Q: The target is a bacterial NUDIX hydrolase.

Target sequence: MTRDYPERPIVGVAAVVIEDDRVVLVRRGRPPAYGEWSLPGGAVEPGESLEEAVVREVAEEIGLTVEVVEVVAVLDRIFWDQEGEVHYHYVLIDFLCRKTGGNLQASSDAISCSQVPFSALAQYNLTKETREVIGKAYQRVSGGSPPIYTVKTATSIPS

Starting minibinder: GPKPFPSHNPPVDNDRVYYRAKSIARELLAEHGSDVEESEVLARLIEIGKREGKIPKITLELIRQIIDSVIEEEEAAQ

Predicted starting complex, target first:
């Protein structure tokens, strides 16, 4: 019943929006991972740069104006179905972003959002991948320099 | 098809509830011609869930959002 099965990989962007030791999380309003907490973001549209896409998605989903600081991760997210066919195939570029304006409000593809202190992230049911990306972004803000590119192998079982 | 919505997260079982709600909303919109009550969609989801031994994990607010997106899609297809 699920959709996608793309003819080619899809390029997506996501934002780690950090302000005052807090990160913005969104609850996904449609598949894949409907209802799960994650980072704001979406697909890159034809004619957009990656930075244009992430700024647009943040504004659309959570009502914030941000400036892009830097890329903190590039991930392969590939999910196979039980038949061994590629159900989803994403190349995700994750940006560290700084809030410059707006008021936090979930809309568009986000059903809710929260500005979460790093000390409270354990209270949210986040995937390992999402936690790792947030951690890399936080290290950059705190003076660390984690690797920009990471290759990840996705689990193969959608339910 | 629908616009891609990339995710770090893998697909989940609850994605099925989303697609079922969307399908039900389309059917009811075709029958009513203008709008759909979220309680009607929920009632059908509960009926399906009873046959599968599962309680649908979805709120009326989310169903309302799904109905509104279906209305937008149908209007754009005109």

A: Every structure and binding outcome here comes from prediction, not measurement.

Q: What happens in the first round, with p.Pro6Trp in the binder?

A: It is predicted to destabilize the complex greatly. Pro6, in a binder loop, rests against target Gly12, Gly42, Ala43 and Tyr90, and its backbone hydrogen-bonds to target Arg28. With tryptophan, the binder has no reliable placement. Glycines allow a close approach to the target's backbone, which probably suits proline's compact ring.

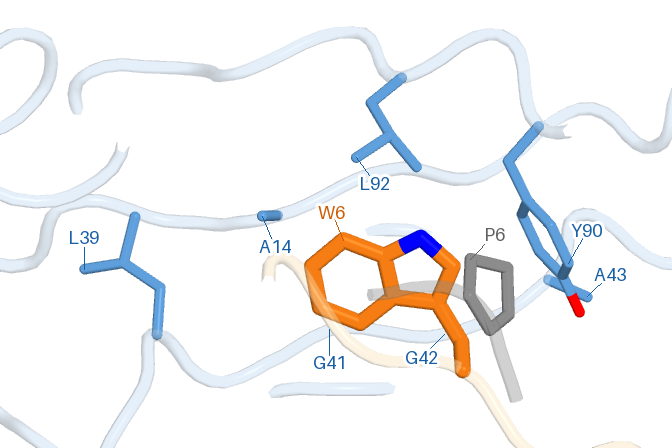
The p.Pro6Trp swap, with the old side chain in gray, the new in orange, and target residues including Gly42, Ala43 and Tyr90 in blue. These views use one predicted model apiece and draw its polar contacts as dashes; the text follows the consensus of the predictions, so the two can differ.

Q: And p.Phe5Asp, next door?

A: That gives a poorer predicted binder. Phe5 lies against target Arg28, Arg30 and Asp109, with a backbone hydrogen bond to Arg28. The variant's position is uncertain, but aspartate gives up the broad aromatic face and may be repelled by Asp109, despite the nearby arginines.

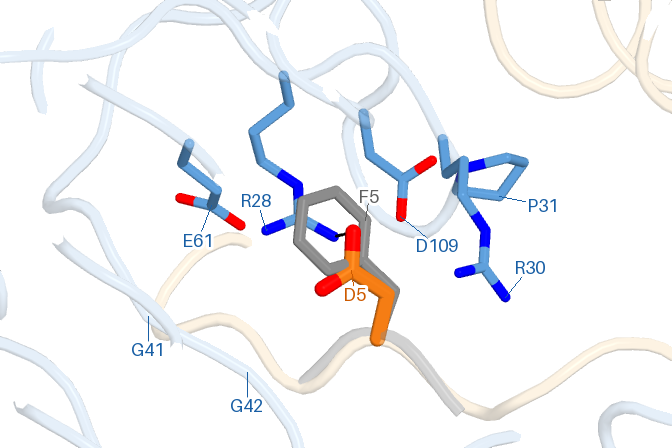
The p.Phe5Asp swap with target Arg28, Arg30 and Asp109.

Q: What does p.Pro4Asn do?

A: It is predicted to destabilize the complex. Binder Pro4 makes a nonpolar contact with target Ile10, and no dependable arrangement emerges with asparagine. A polar, more flexible residue presumably matches that hydrocarbon surface less well.

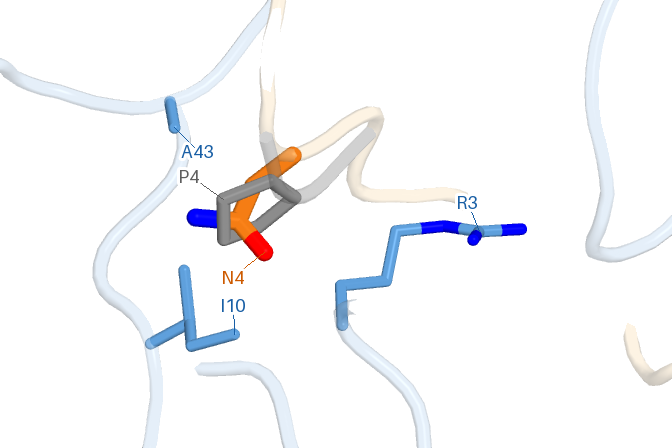
The p.Pro4Asn swap with target Arg3, Ile10 and Ala43.

Q: How does p.Pro6Tyr fare?

A: It makes a much poorer predicted binder, with no trustworthy binding mode. Tyrosine has a ring too, but one that projects outward and leaves the backbone free, so it probably cannot copy proline's fit against target Gly42 and Ala43.

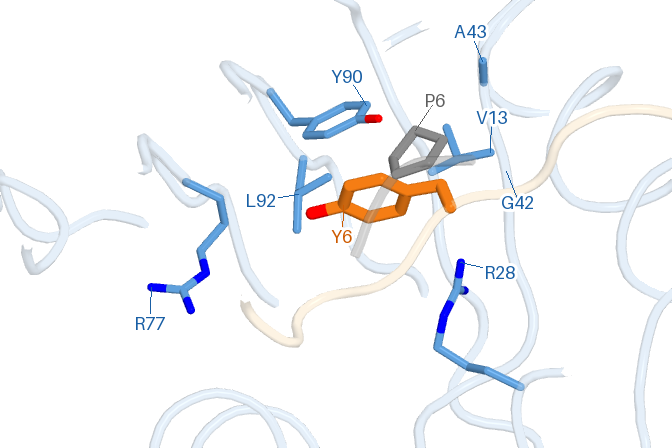
The p.Pro6Tyr swap with target Gly42, Ala43 and Tyr90.

Q: What about p.Pro6Val?

A: The predicted complex is again strongly destabilized, and its geometry is unresolved. Valine is nonpolar and close to proline in size, so bulk alone seems an insufficient explanation. Proline's restricted backbone may hold the loop in shape for its hydrogen bond to target Arg28.

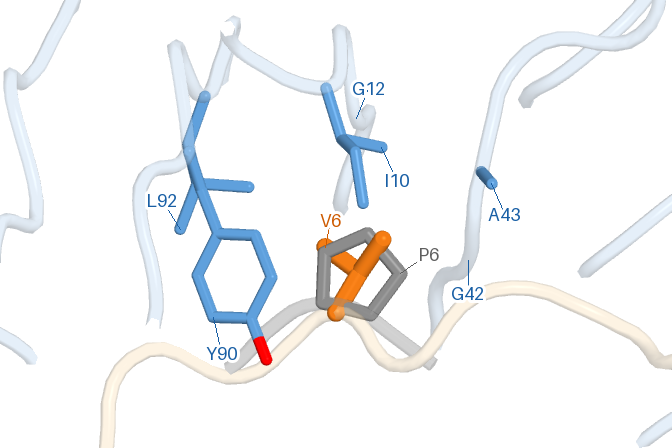
The p.Pro6Val swap with target Gly12, Gly42, Ala43 and Tyr90.

Q: And p.Pro6Lys?

A: This is a far poorer predicted binder too. Its contacts cannot be assigned with confidence, but lysine removes the backbone restraint and brings a long, charged chain to a site that appears to prefer a small, rigid one.

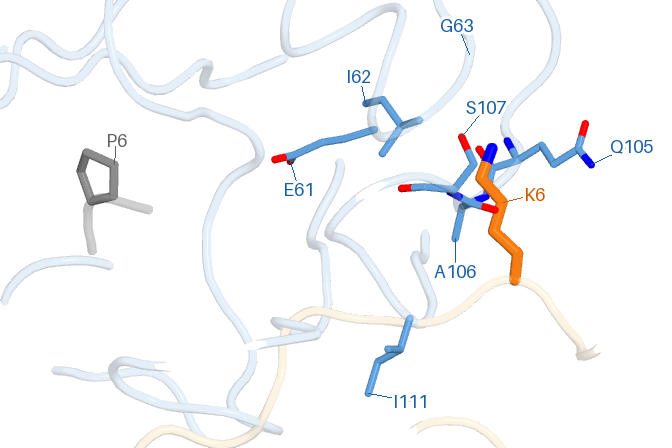
The p.Pro6Lys variant laid onto the earlier pose, with target Glu61, Ile62 and Ser107.

Q: What comes of p.Tyr18Ala, in the binder's first helix?

A: It is predicted to destabilize the complex severely. Tyr18 leans on target Arg30, Pro31 and Tyr34, all in one loop. The alanine variant cannot be placed reliably, and a methyl group is probably too small to cover that surface.

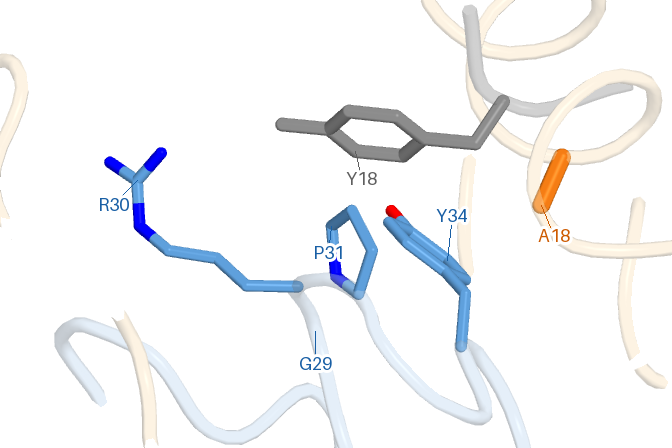
The p.Tyr18Ala swap with target Arg30, Pro31 and Tyr34.

Q: And its neighbor, with p.Tyr19Ser?

A: The result is a poorer predicted binder. Tyr19 spans target Thr2, Arg3 and Pro31. Serine keeps a hydroxyl but likely lacks the reach to do the same, although the variant's own contacts are uncertain.

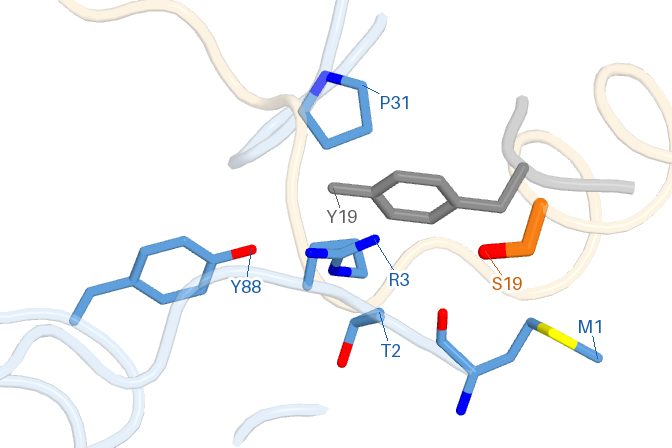
The p.Tyr19Ser variant overlaid on the earlier pose, with target Thr2, Arg3 and Pro31.

Q: Back in the binder loop, what does p.Ser7Tyr do?

A: It greatly destabilizes the predicted complex. Ser7 only grazes its target neighbors, among them Arg28, Ala33, Arg77 and Phe79, and tyrosine yields no convincing fit. A lightly contacting residue may still be too enclosed to grow.

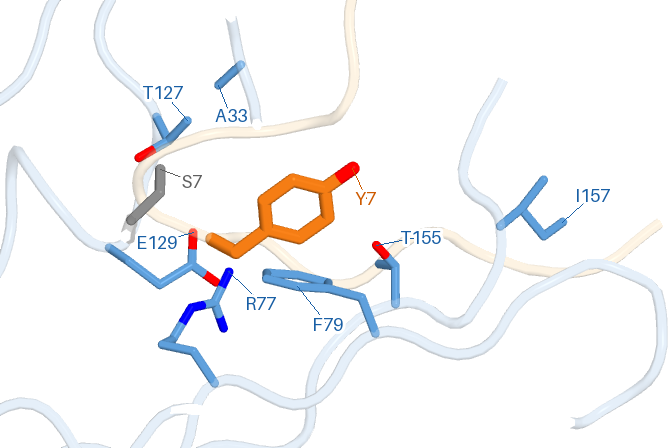
The p.Ser7Tyr variant overlaid on the earlier pose, with target Ala33, Arg77 and Phe79.

Q: How about p.Leu62Glu, in the binder's third helix?

A: It is predicted to stabilize the complex, and replaces the starting design as the running best. Leu62 touches target Tyr34 and Ile111. Glutamate keeps Ile111 and trades Tyr34 for a salt bridge to target Arg27, a plausible source of the gain. Elsewhere, binder Ser7 settles against target Arg28, while binder Asn14 leaves target Tyr34.

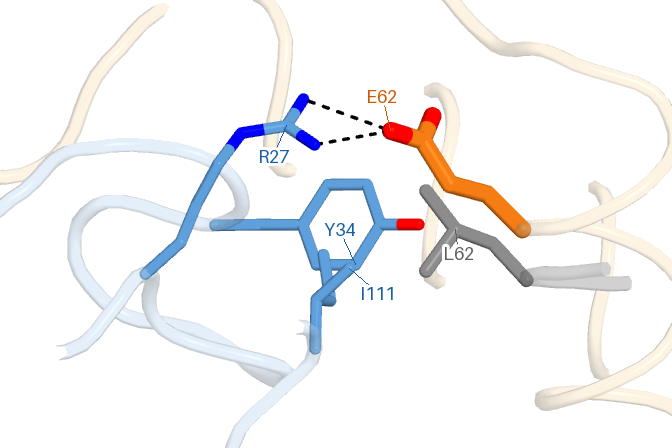
The p.Leu62Glu swap with target Arg27, Tyr34 and Ile111.

Q: With Glu62 carried forward, what does p.Phe5Tyr give?

A: A much poorer predicted binder. In the running best, Phe5 contacts target Glu61 as well as Arg28, Arg30 and Asp109. Tyrosine adds only a hydroxyl, yet the binding mode becomes uncertain. The contacts do not explain so large a drop.

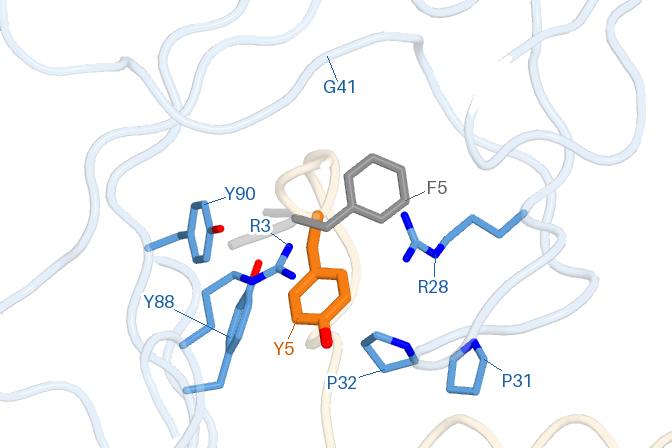
The p.Phe5Tyr swap with target Arg28, Pro31 and Gly41.

Q: And p.Phe5Tyr together with p.Gln65His?

A: The pair makes a better predicted binder, and both swaps join Glu62 in the running best. Tyr5 keeps the ring contacts with target Arg28, Arg30 and Asp109, and adds hydrogen bonds to target Glu61 and the Asp109 backbone. In the binder's third helix, Gln65 merely brushes target Ile111, whereas His65 sits against it and hydrogen-bonds to the backbone of target Ser108 and Ala110. Binder Tyr19 also gains target Met1, and binder Ser7 loses Arg28.

Only His65 separates this design from the previous round's, so it may steady the target loop that Tyr5 meets. Whether it helps without Tyr5 is untested.

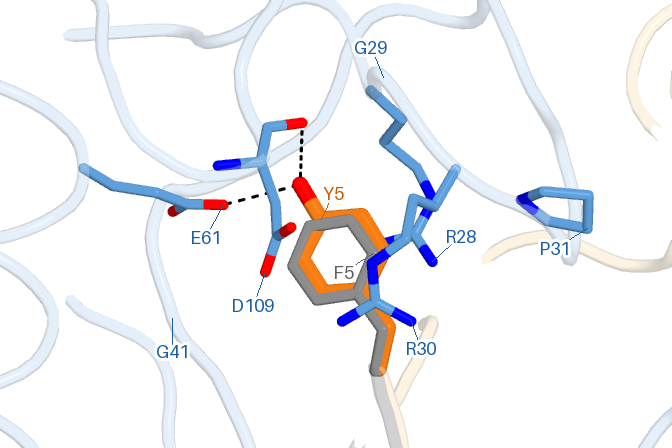
The p.Phe5Tyr swap from this pair, with target Arg28, Arg30, Glu61 and Asp109.

Q: What follows from p.Tyr5Pro?

A: A large predicted destabilization. Proline retains the backbone hydrogen bond to target Arg28, but loses tyrosine's packing and its bonds to target Glu61 and Asp109. Binder Lys3, Pro4 and Tyr19 also lose contacts with target Arg30, Ile10 and Met1, respectively. The aromatic side chain seems to help seat the surrounding segment.

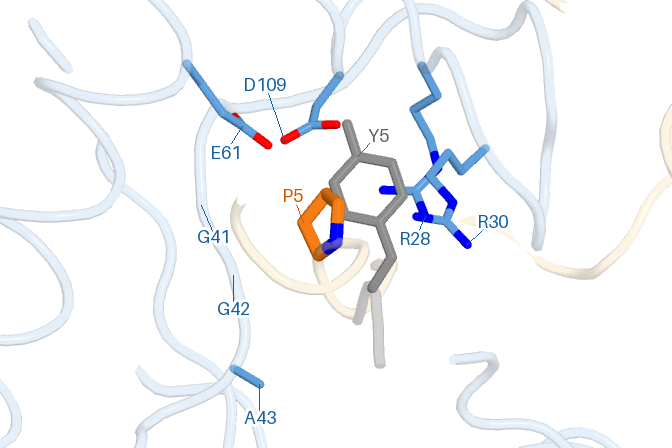
The p.Tyr5Pro swap with target Arg28, Arg30, Glu61 and Asp109.

Q: How does p.Asp15Glu, in the binder's first helix, turn out?

A: It is a far poorer predicted binder. Asp15 nestles against target Pro31 and Pro32 and hydrogen-bonds to the backbone of target Ala33 and Tyr34. Glutamate keeps all of this except the Tyr34 bond. Its extra methylene probably misaligns the carboxylate, and new contacts from binder Glu62 to target Tyr34 and binder His65 to target Gly29 do not compensate.

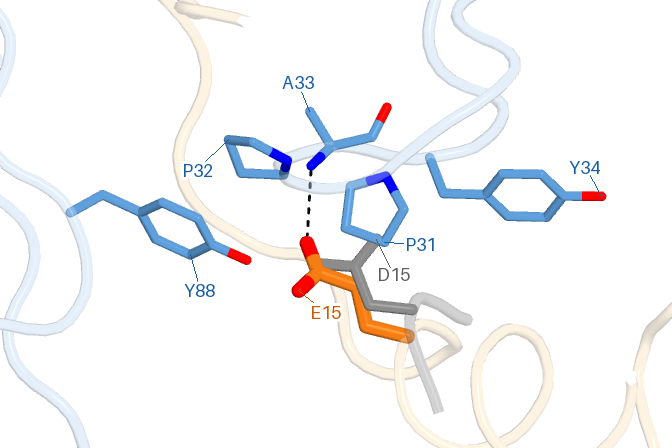
The p.Asp15Glu swap with target Pro31, Pro32, Ala33 and Tyr34.

Q: What about p.Pro6Ala with p.Asn9Asp?

A: Together they are predicted to destabilize the complex heavily, leaving no credible placement. Binder Asn9, in the loop, touches target Ala33 and Thr127 and hydrogen-bonds to the backbone of target Trp37. Aspartate lacks asparagine's hydrogen-bond donor, and alanine lacks proline's rigidity. Either or both could be responsible.

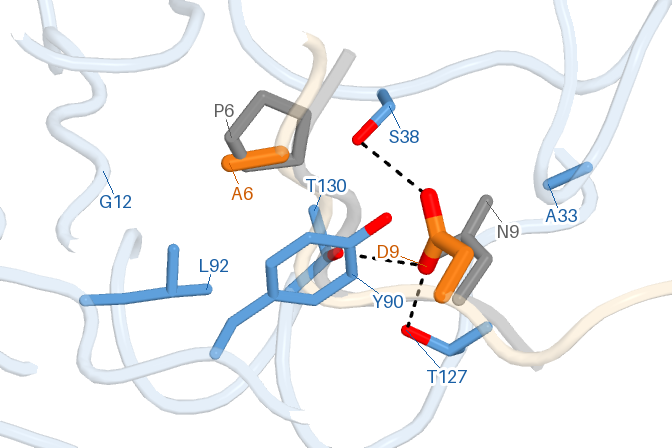
The p.Pro6Ala and p.Asn9Asp swaps with target Gly12, Ala33, Tyr90 and Thr127.

Q: And p.His8Phe with p.Asp15Asn?

A: That is a much poorer predicted binder, with an unsettled interface. His8, in the binder loop, contacts target Leu92, hydrogen-bonds to target Asp94, and bonds through its backbone to target Arg77. Phenylalanine cannot supply the Asp94 bond, and asparagine at binder position 15 may accept backbone hydrogen bonds less well than aspartate. The two effects cannot be separated.

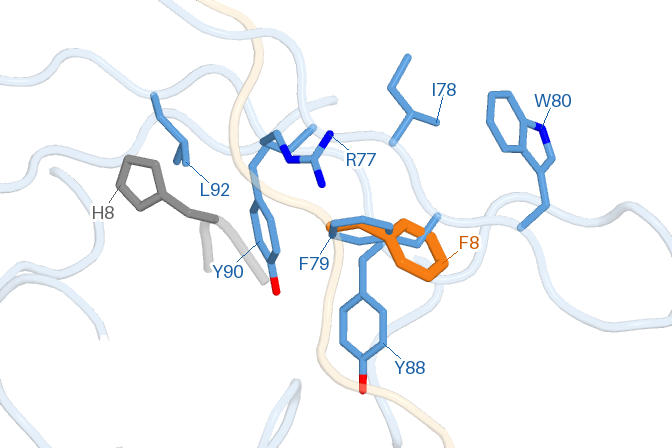
The p.His8Phe swap, with the variant laid onto the earlier pose, beside target Arg77, Phe79 and Leu92.

Q: What does p.Pro6Trp do on the current running best?

A: It is once more predicted to destabilize the complex sharply, with no reliable fit. The swaps carried forward apparently cannot make up for losing proline against target Gly42 and Tyr90.

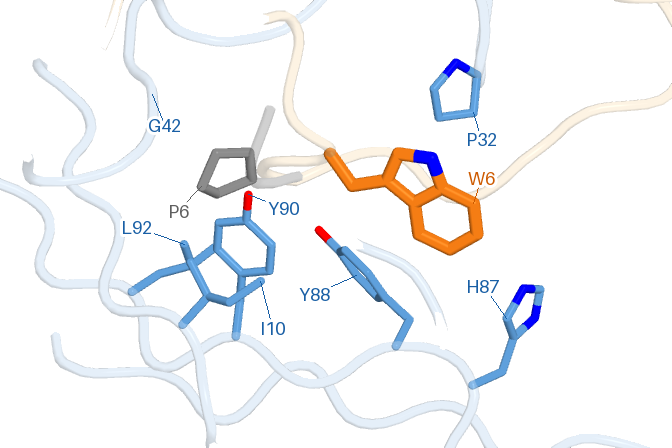
The p.Pro6Trp swap with target Gly42, Tyr88 and Tyr90.

Q: And p.Glu62Met?

A: This swap stabilizes the predicted complex and enters the running best. Methionine gives up the salt bridge to target Arg27, keeps Ile111 and regains Tyr34. Binder Ile58, Glu61 and His65 also pick up target Tyr34, Ile111 and Gly29, respectively. Leucine touches the same target residues as methionine, so hydrophobicity alone is an unlikely explanation. Glutamate and methionine both reach farther, which may let this helix settle more comfortably.

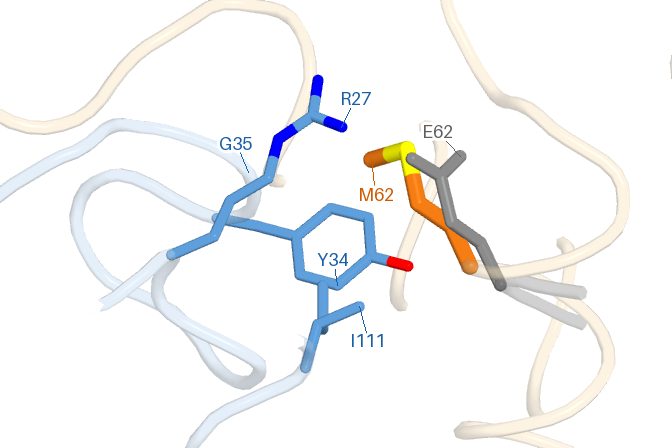
The p.Glu62Met swap with target Arg27, Tyr34 and Ile111.

Q: Which design is best overall?

A: The one carrying p.Phe5Tyr, p.Leu62Met and p.Gln65His. It is a far better predicted binder than the start, with a confidently modelled interface.

Its sequence: GPKPYPSHNPPVDNDRVYYRAKSIARELLAEHGSDVEESEVLARLIEIGKREGKIPKITLEMIRHIIDSVIEEEEAAQ

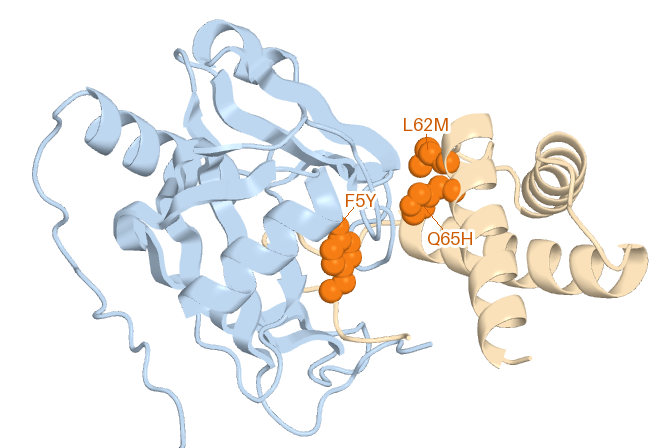
The whole final complex, with the target in pale blue, the binder in pale orange, and the side chains changed from the start as orange spheres.

Q: So what does this target want from a binder?

A: In the binder's loop, the predictions favor Pro4 on target Ile10, an aromatic residue at position 5 against target Arg28 and Arg30, and especially Pro6 against target Gly42, Ala43 and Tyr90. They favor a small residue at binder position 7. Binder His8 and Asn9 supply hydrogen bonds, though neither is tested alone.

In the first helix, they favor the short carboxylate of Asp15 and the rings of Tyr18 and Tyr19, all gathered around the target loop containing Pro31. In the third, they favor methionine at position 62 against target Tyr34 and Ile111, and His65 bonding to the backbone of target Ser108.

They argue against replacing the binder's Pro4 or Pro6, stripping away its aromatic contacts, lengthening Asp15, or introducing Tyr5 without His65.